The target is the sigma 54 modulation protein / S30EA ribosomal protein from the Microgenomates group.

Target sequence: MGIMELVMRIGFLWSGLDNKKERREGVVRKRLMSLGRLLSNFSKESQRARVGIYKRERWGYRVKFEMELPGKKIFAEGKGKDLIKTVVEVREKVKRQIKGHVERLRGN

Starting nanobody (both chains are numbered sequentially, not by an antibody scheme): QVQLVESGGGLVRTGGSLRLSCAASGSDSDIFSAKWYRQAPGLQREWIATIEGDDDNTYASSVEGRFTGSRENEETVYLYLNNLEPEDTAVYYCEVRLLFSFRNYWGQGTQVTVSS

Nothing here has been measured: all structures and effects on binding are computed predictions.

## Mutant 1: F100L

Consider F100L. Relative to the baseline, the best design so far, predicted affinity is lowered. The binder's Phe100, in CDR3, lies against target Lys64, Glu66, Phe75 and Glu77 and makes a backbone hydrogen bond to Glu66. Leucine only grazes this patch and loses the bond, and neighboring Phe102 exchanges target Phe75 for Glu68. A broad ring probably covers this strand surface better than a smaller, branched side chain.

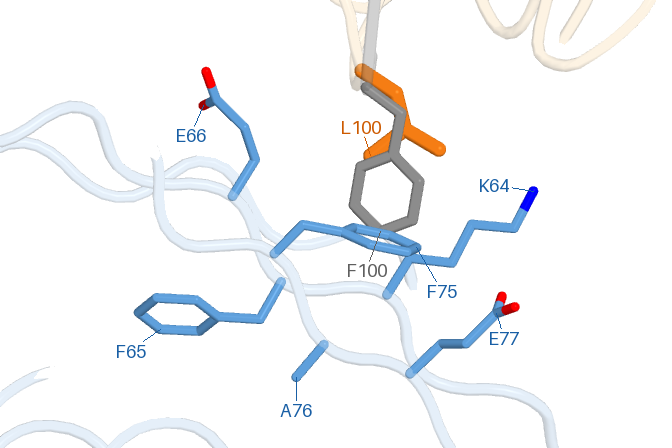
F100L near target Lys64, Glu66, Phe75 and Glu77, with the old side chain gray, the new one orange and target residues blue. Dashes in these pictures mark polar contacts in a single prediction; the text counts only contacts that most of the models share.

## Mutant 2: I31L and F102I

Computationally, the binder carrying I31L and F102I binds much less favorably than the baseline. Ile31 in CDR1 only brushes target Leu13, whereas Phe102 in CDR3 rests on Glu66, Lys73 and Phe75. The mutant cannot be placed reliably, so its contacts are unknown. Losing the ring is the likelier cause, though neither mutation is isolated.

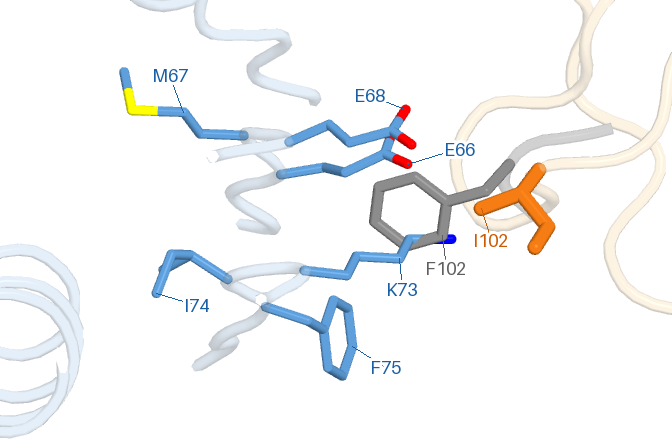
F102I near target Glu66, Lys73 and Phe75.

## Mutant 3: F100Y and S101I

Together, F100Y and S101I greatly weaken predicted binding. One adds a hydroxyl to the ring covering target Lys64 and Phe75; the other enlarges a CDR3 serine that hardly reaches target Glu66. No dependable complex emerges. The hydroxyl may fit poorly, or the branched isoleucine may distort the loop.

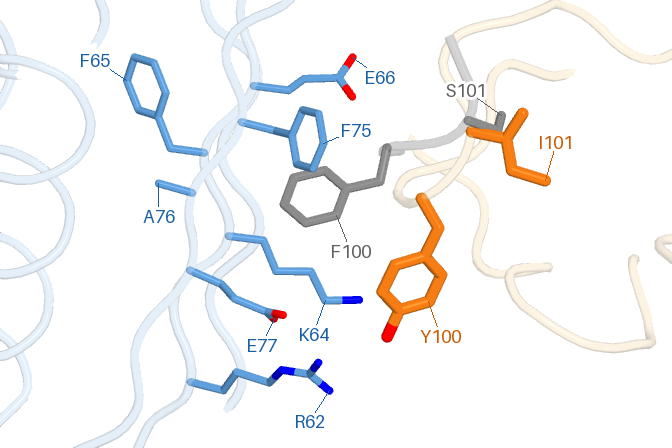
F100Y and S101I, overlaid on the baseline pose, near target Lys64, Glu66 and Phe75.

## Mutant 4: I31R and G53Y

If I31R and G53Y are applied, binding is expected to go down. The binder's Ile31 and Gly53 (CDR2) make only glancing contact with target Leu13 and Phe12, respectively. The mutant's placement is uncertain. Light contact need not mean spare room, and either large side chain could crowd this strand.

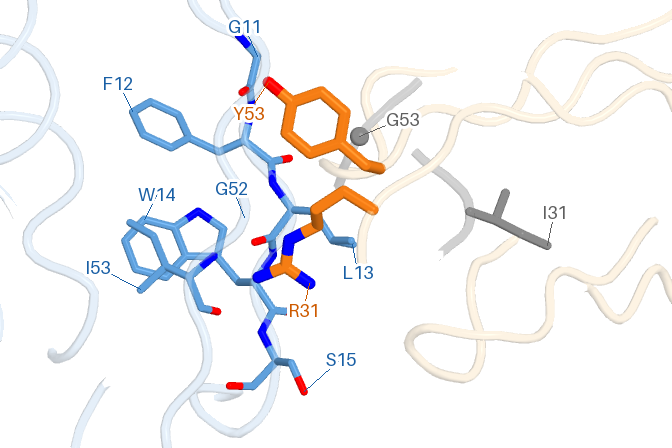
G53Y and I31R, overlaid on the baseline pose, near target Phe12, Leu13 and Trp14.

## Mutant 5: D54I and L99P

With D54I and L99P, the baseline is predicted to remain by far the better binder. Asp54 in CDR2 has a backbone hydrogen bond with target Phe12, contact with Trp14 and a salt bridge to Arg23. Leu99 in CDR3 nestles against target Arg50, Lys64 and Glu66. The mutant finds no convincing position. Proline restricts the backbone and could reshape CDR3, but this pair alone cannot assign blame.

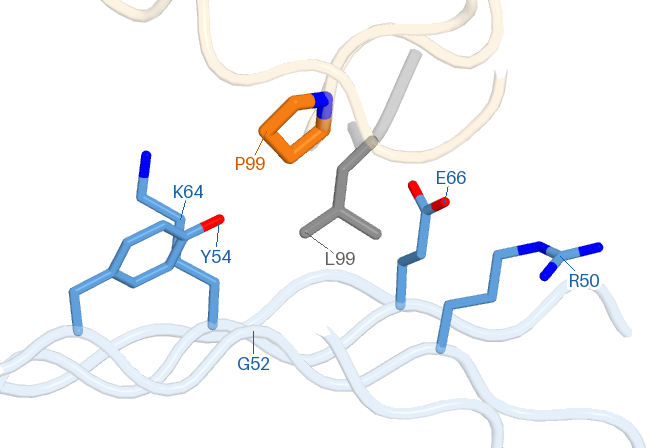
L99P near target Arg50, Lys64 and Glu66.

## Mutant 6: G53W and L99Q

Comparing G53W plus L99Q with the baseline, the predicted advantage goes heavily to the baseline. The mutant has no trustworthy pose. Tryptophan may be too bulky beside target Phe12. Glutamine is polar, and may suit the hydrocarbon stems of target Arg50 and Lys64 less well than Leu99 does.

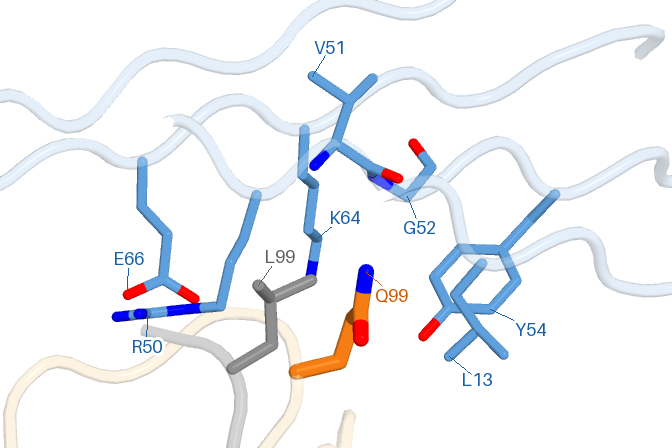
L99Q near target Arg50, Lys64 and Glu66.

## Mutant 7: D54I

Consider D54I alone. Relative to the baseline, predicted affinity is raised. Ile54 keeps the contact with target Trp14 but gives up the Phe12 backbone bond and the Arg23 salt bridge. Elsewhere, binder Phe102 gains target Glu68, while binder Glu52 loses its salt bridge to Arg50.

The contacts do not readily explain the gain. Perhaps stripping water from an aspartate beside Trp14 costs more than its bonds repay. The result also points to L99P as the problem in mutant 5. D54I joins the baseline.

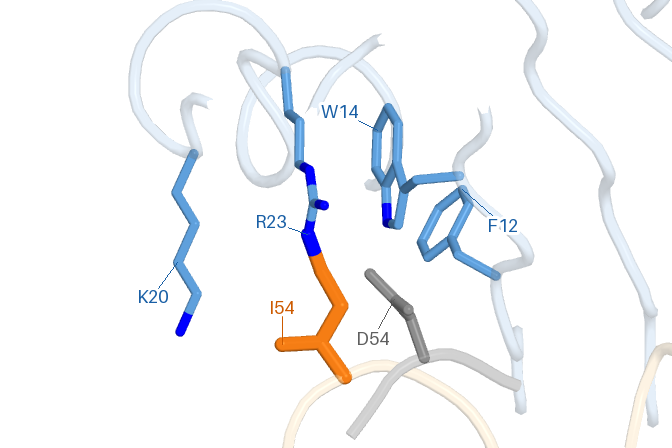
D54I near target Phe12, Trp14, Lys20 and Arg23.

## Mutant 8: D30Y and F102I

Computationally, the binder carrying D30Y and F102I compares very unfavorably with the new baseline. Asp30 in CDR1 hydrogen-bonds to target Tyr54 and forms a salt bridge with Lys64. The mutant removes both that charge and the Phe102 ring, and cannot be positioned with confidence. Either loss could be responsible.

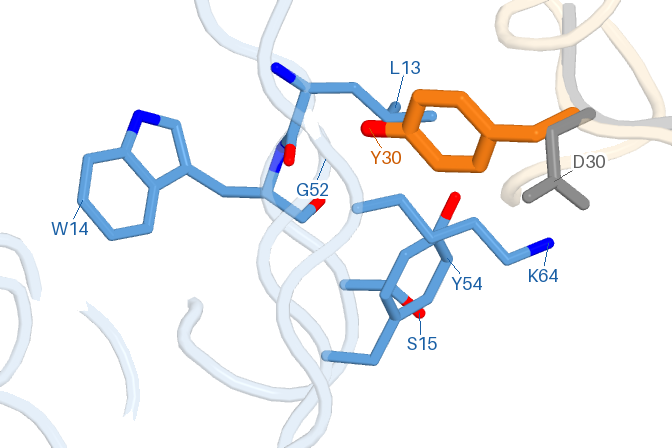
D30Y, overlaid on the baseline pose, near target Tyr54 and Lys64.

## Mutant 9: F102M

F102M sharply weakens predicted binding. The binder's Phe102 spans target Glu66, Glu68, Lys73 and Phe75, and with methionine no reliable complex forms. Since this mutation stands alone, hydrophobicity by itself appears insufficient here. A flat, rigid ring probably supplies a fit that a flexible chain cannot.

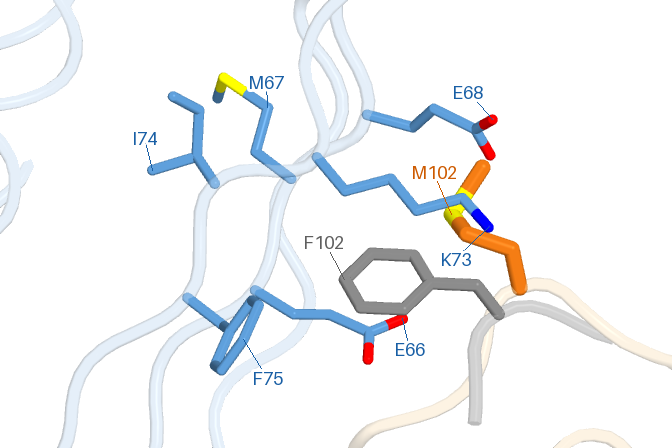
F102M, overlaid on the baseline pose, near target Glu66, Glu68, Lys73 and Phe75.

## Mutant 10: D30I

If D30I is applied, binding is expected to fall steeply. Isoleucine can reproduce neither the hydrogen bond to target Tyr54 nor the salt bridge to Lys64, and the pose becomes uncertain. Unlike the binder's former Asp54, this aspartate seems to repay the cost of its charge.

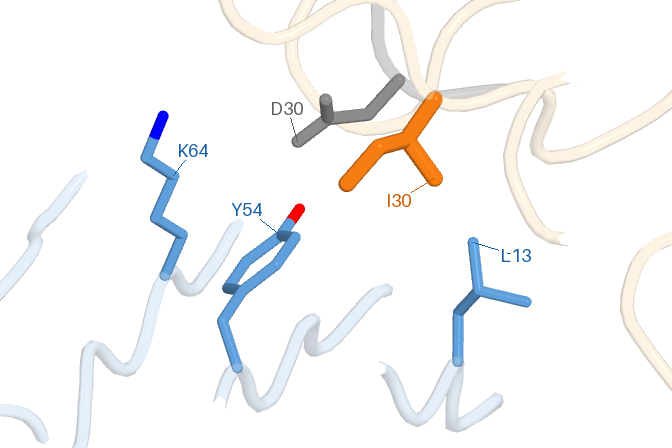
D30I near target Leu13, Tyr54 and Lys64.

## Mutant 11: F100Y and F102Y

With F100Y and F102Y, the baseline is predicted to stay much the better binder. Both CDR3 phenylalanines touch target Glu66 and Phe75. The tyrosines retain the rings, yet yield no credible pose. At least one added hydroxyl may lack room or a hydrogen-bonding partner.

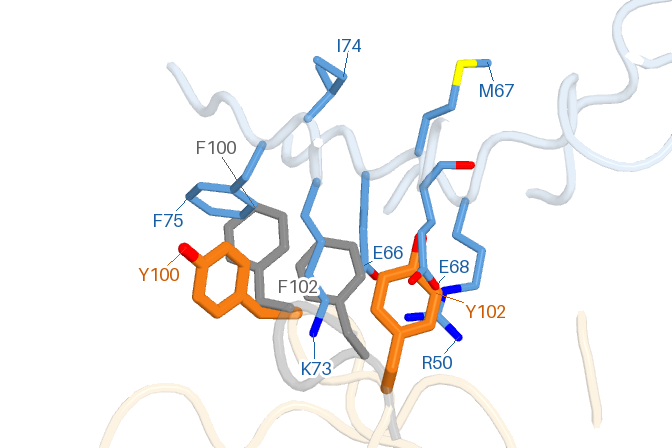
F100Y and F102Y near target Glu66, Glu68, Lys73 and Phe75.

## Mutant 12: F32L and G53S

Between F32L plus G53S and the baseline, predicted binding strongly favors the baseline. Phe32 in CDR1 covers target Gly11, Phe12, Leu13 and Arg50. Glycine leaves an exposed stretch of backbone that a ring can lie over, and leucine may fill it poorly. Serine could also crowd target Phe12. With the mutant's placement unresolved, both explanations remain open.

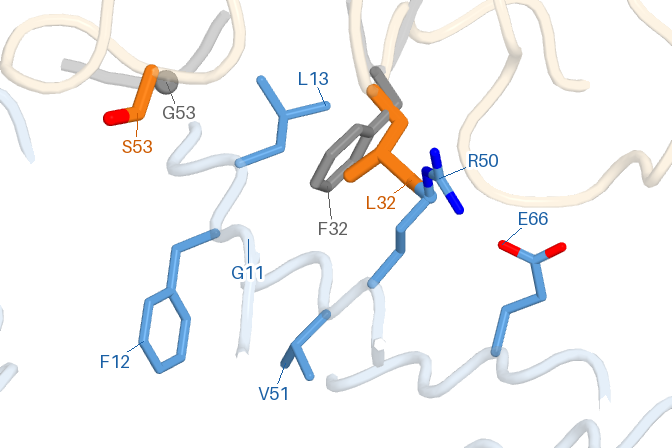
F32L and G53S near target Gly11, Phe12, Leu13 and Arg50.

## Mutant 13: G53D and F102W

Consider G53D with F102W. Relative to the baseline, predicted affinity is greatly lowered, and no pose is well supported. Aspartate brings a charge to where Gly53 skims target Phe12, while tryptophan may overfill the space by target Lys73 and Phe75. Their effects cannot be separated.

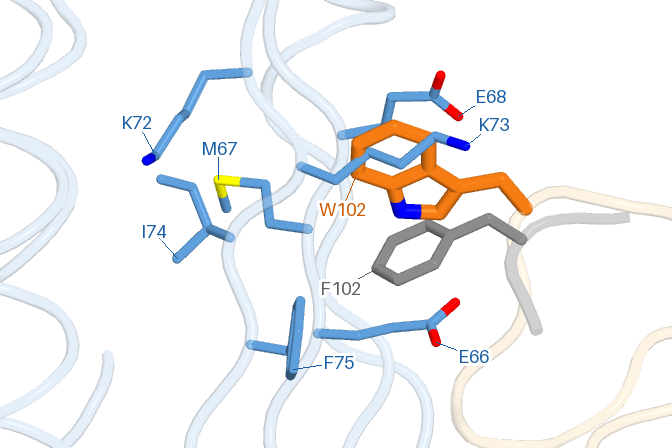
F102W, overlaid on the baseline pose, near target Glu66, Glu68, Lys73 and Phe75.

## Mutant 14: I54P and F102W

Computationally, the binder carrying I54P and F102W binds far less well than the baseline. Proline replaces the residue resting against target Trp14 and constrains CDR2. The complex is again unresolved. Sharing F102W with mutant 13 casts suspicion on the larger ring without proving the case.

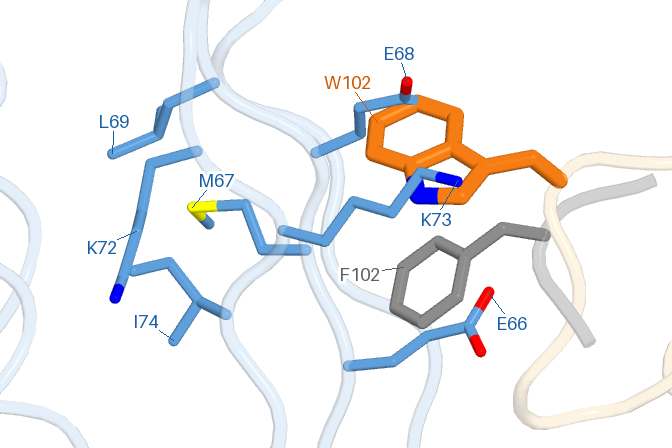
F102W, overlaid on the baseline pose, near target Glu66, Glu68 and Lys73.

## Mutant 15: L99P and F102M

L99P and F102M together severely weaken predicted binding. They alter the CDR3 residues covering target Arg50 and Lys64 on one side and Lys73 and Phe75 on the other, leaving no dependable pose. F102M is very damaging alone, so this adds little evidence about proline.

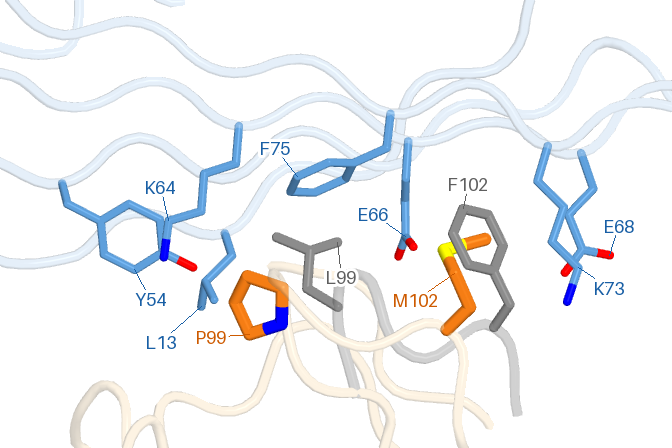
F102M and L99P near target Lys64, Glu66, Lys73 and Phe75.

## Mutant 16: R97Y and L98I

If R97Y and L98I are applied, binding is expected to rise substantially. Arg97 in CDR3 forms a salt bridge with target Glu66 but also presses close to the like-charged Arg50. Tyr97 lies against both and hydrogen-bonds to both. Leu98 only skims Glu66, and Ile98 has no persistent target contact.

Tyrosine plausibly helps by removing repulsion while offering a hydroxyl that can both donate and accept hydrogen bonds. An effect of Ile98 on loop shape cannot be excluded. Both mutations enter the baseline.

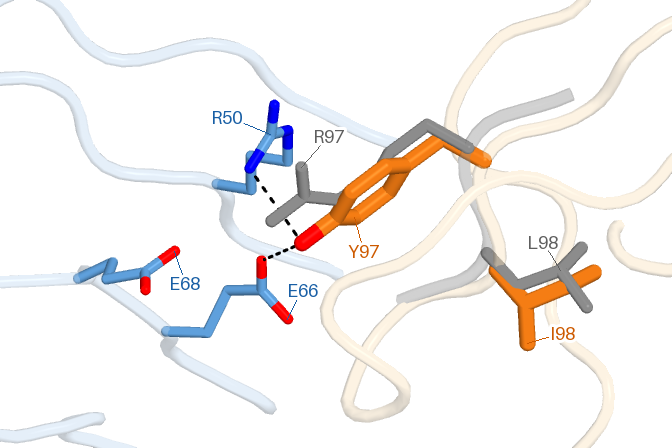
R97Y and L98I near target Arg50, Glu66 and Glu68.

## Mutant 17: I54G and D55G

With I54G and D55G, the mutant is predicted to outperform the baseline. In that baseline, Ile54 no longer touches the target consistently, and Asp55 forms a salt bridge with target Lys20. Gly55 gives up this bridge, but Gly54 makes a backbone hydrogen bond to target Arg23, and Gly53 gains one with the backbone of Trp14. The glycines probably let CDR2 bend to present its main chain. Both are carried forward.

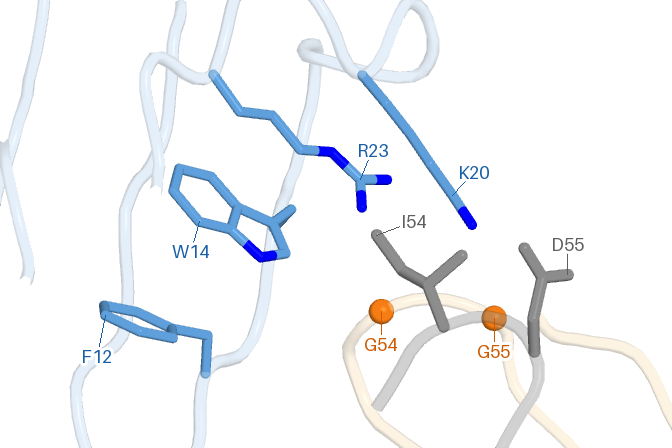
I54G and D55G near target Phe12, Trp14, Lys20 and Arg23.

## Mutant 18: F100E and F102Y

Setting F100E plus F102Y against the baseline, the predicted advantage lies far on the baseline's side. The binder shifts: Glu100 leaves the Phe75 patch for target Tyr54 and the backbone of Lys64, and Tyr102 moves onto Lys64, Glu66 and Phe75. Binder Asp30 trades its bonds with Tyr54 and Lys64 for one with Ser15, Gly53 loses its bond to Trp14, and Glu74 approaches the like-charged target Asp18. Repulsion of Glu100 by target Glu66 and Glu77 may drive the shift, though tyrosine could contribute.

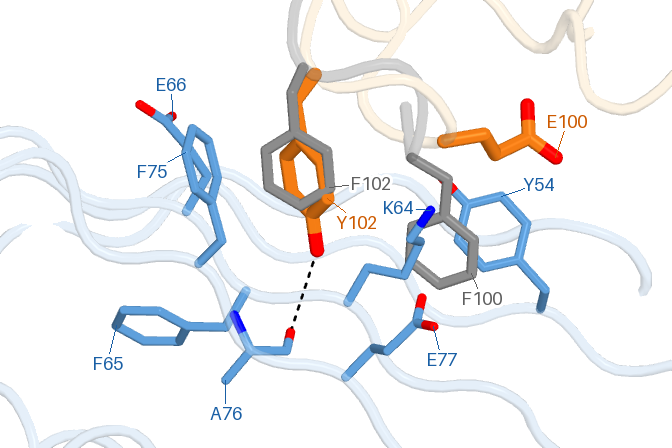
F102Y and F100E, with the old binder overlaid on the new pose, near target Tyr54, Lys64, Glu66 and Phe75.

## Mutant 19: D30I and D56S

Consider D30I with D56S. Relative to the baseline, predicted affinity is lowered. Ile30 still touches target Tyr54 and Lys64, but without the hydrogen bond or salt bridge. Asp56 in CDR2 now pairs with target Lys20, and serine loses that contact. A new backbone bond between binder Gly54 and target Phe12 apparently fails to compensate. The result agrees with mutant 10, although the share due to D56S is unknown.

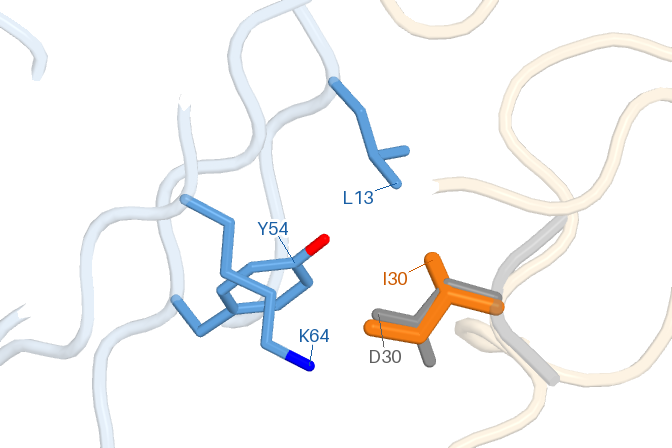
D30I near target Leu13, Tyr54 and Lys64.

## The resulting design

The best design is mutant 17, which differs from the start by D54G, D55G, R97Y and L98I. It is predicted to bind far better, with a confidently modelled interface.

Final sequence: QVQLVESGGGLVRTGGSLRLSCAASGSDSDIFSAKWYRQAPGLQREWIATIEGGGDNTYASSVEGRFTGSRENEETVYLYLNNLEPEDTAVYYCEVYILFSFRNYWGQGTQVTVSS

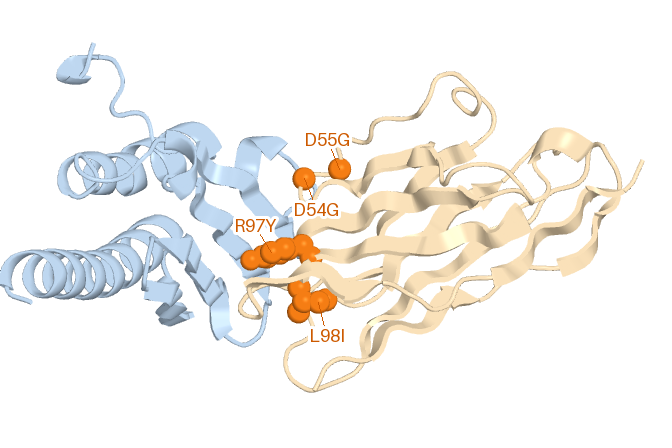
The final complex, with the target pale blue, the binder pale orange and side chains that differ from the start as orange spheres.

## What the target wants

The predictions favor a CDR3 that covers the target's strands with uncharged side chains. Phe100 and Phe102 flank target Glu66 and Phe75, Leu99 lies against Arg50 and Lys64, and Tyr97 bridges the opposite charges of Arg50 and Glu66.

In CDR1, they favor Asp30 for its bonds to target Tyr54 and Lys64 and, less certainly, the Phe32 ring over Gly11 to Leu13. In CDR2, they favor glycines at 53 to 55, with backbone bonds to target Trp14 and Arg23, followed by Asp56 facing Lys20. Framework Arg71 touches target Leu13, and Glu74 bonds to Ser15 and Arg56, but neither is varied here.

Single mutations argue against leucine at binder position 100, methionine at 102 and isoleucine at 30. Evidence from pairs also discourages other replacements of the CDR3 rings, proline at 99, any side chain at 53, and a positive charge at 97 beside target Arg50.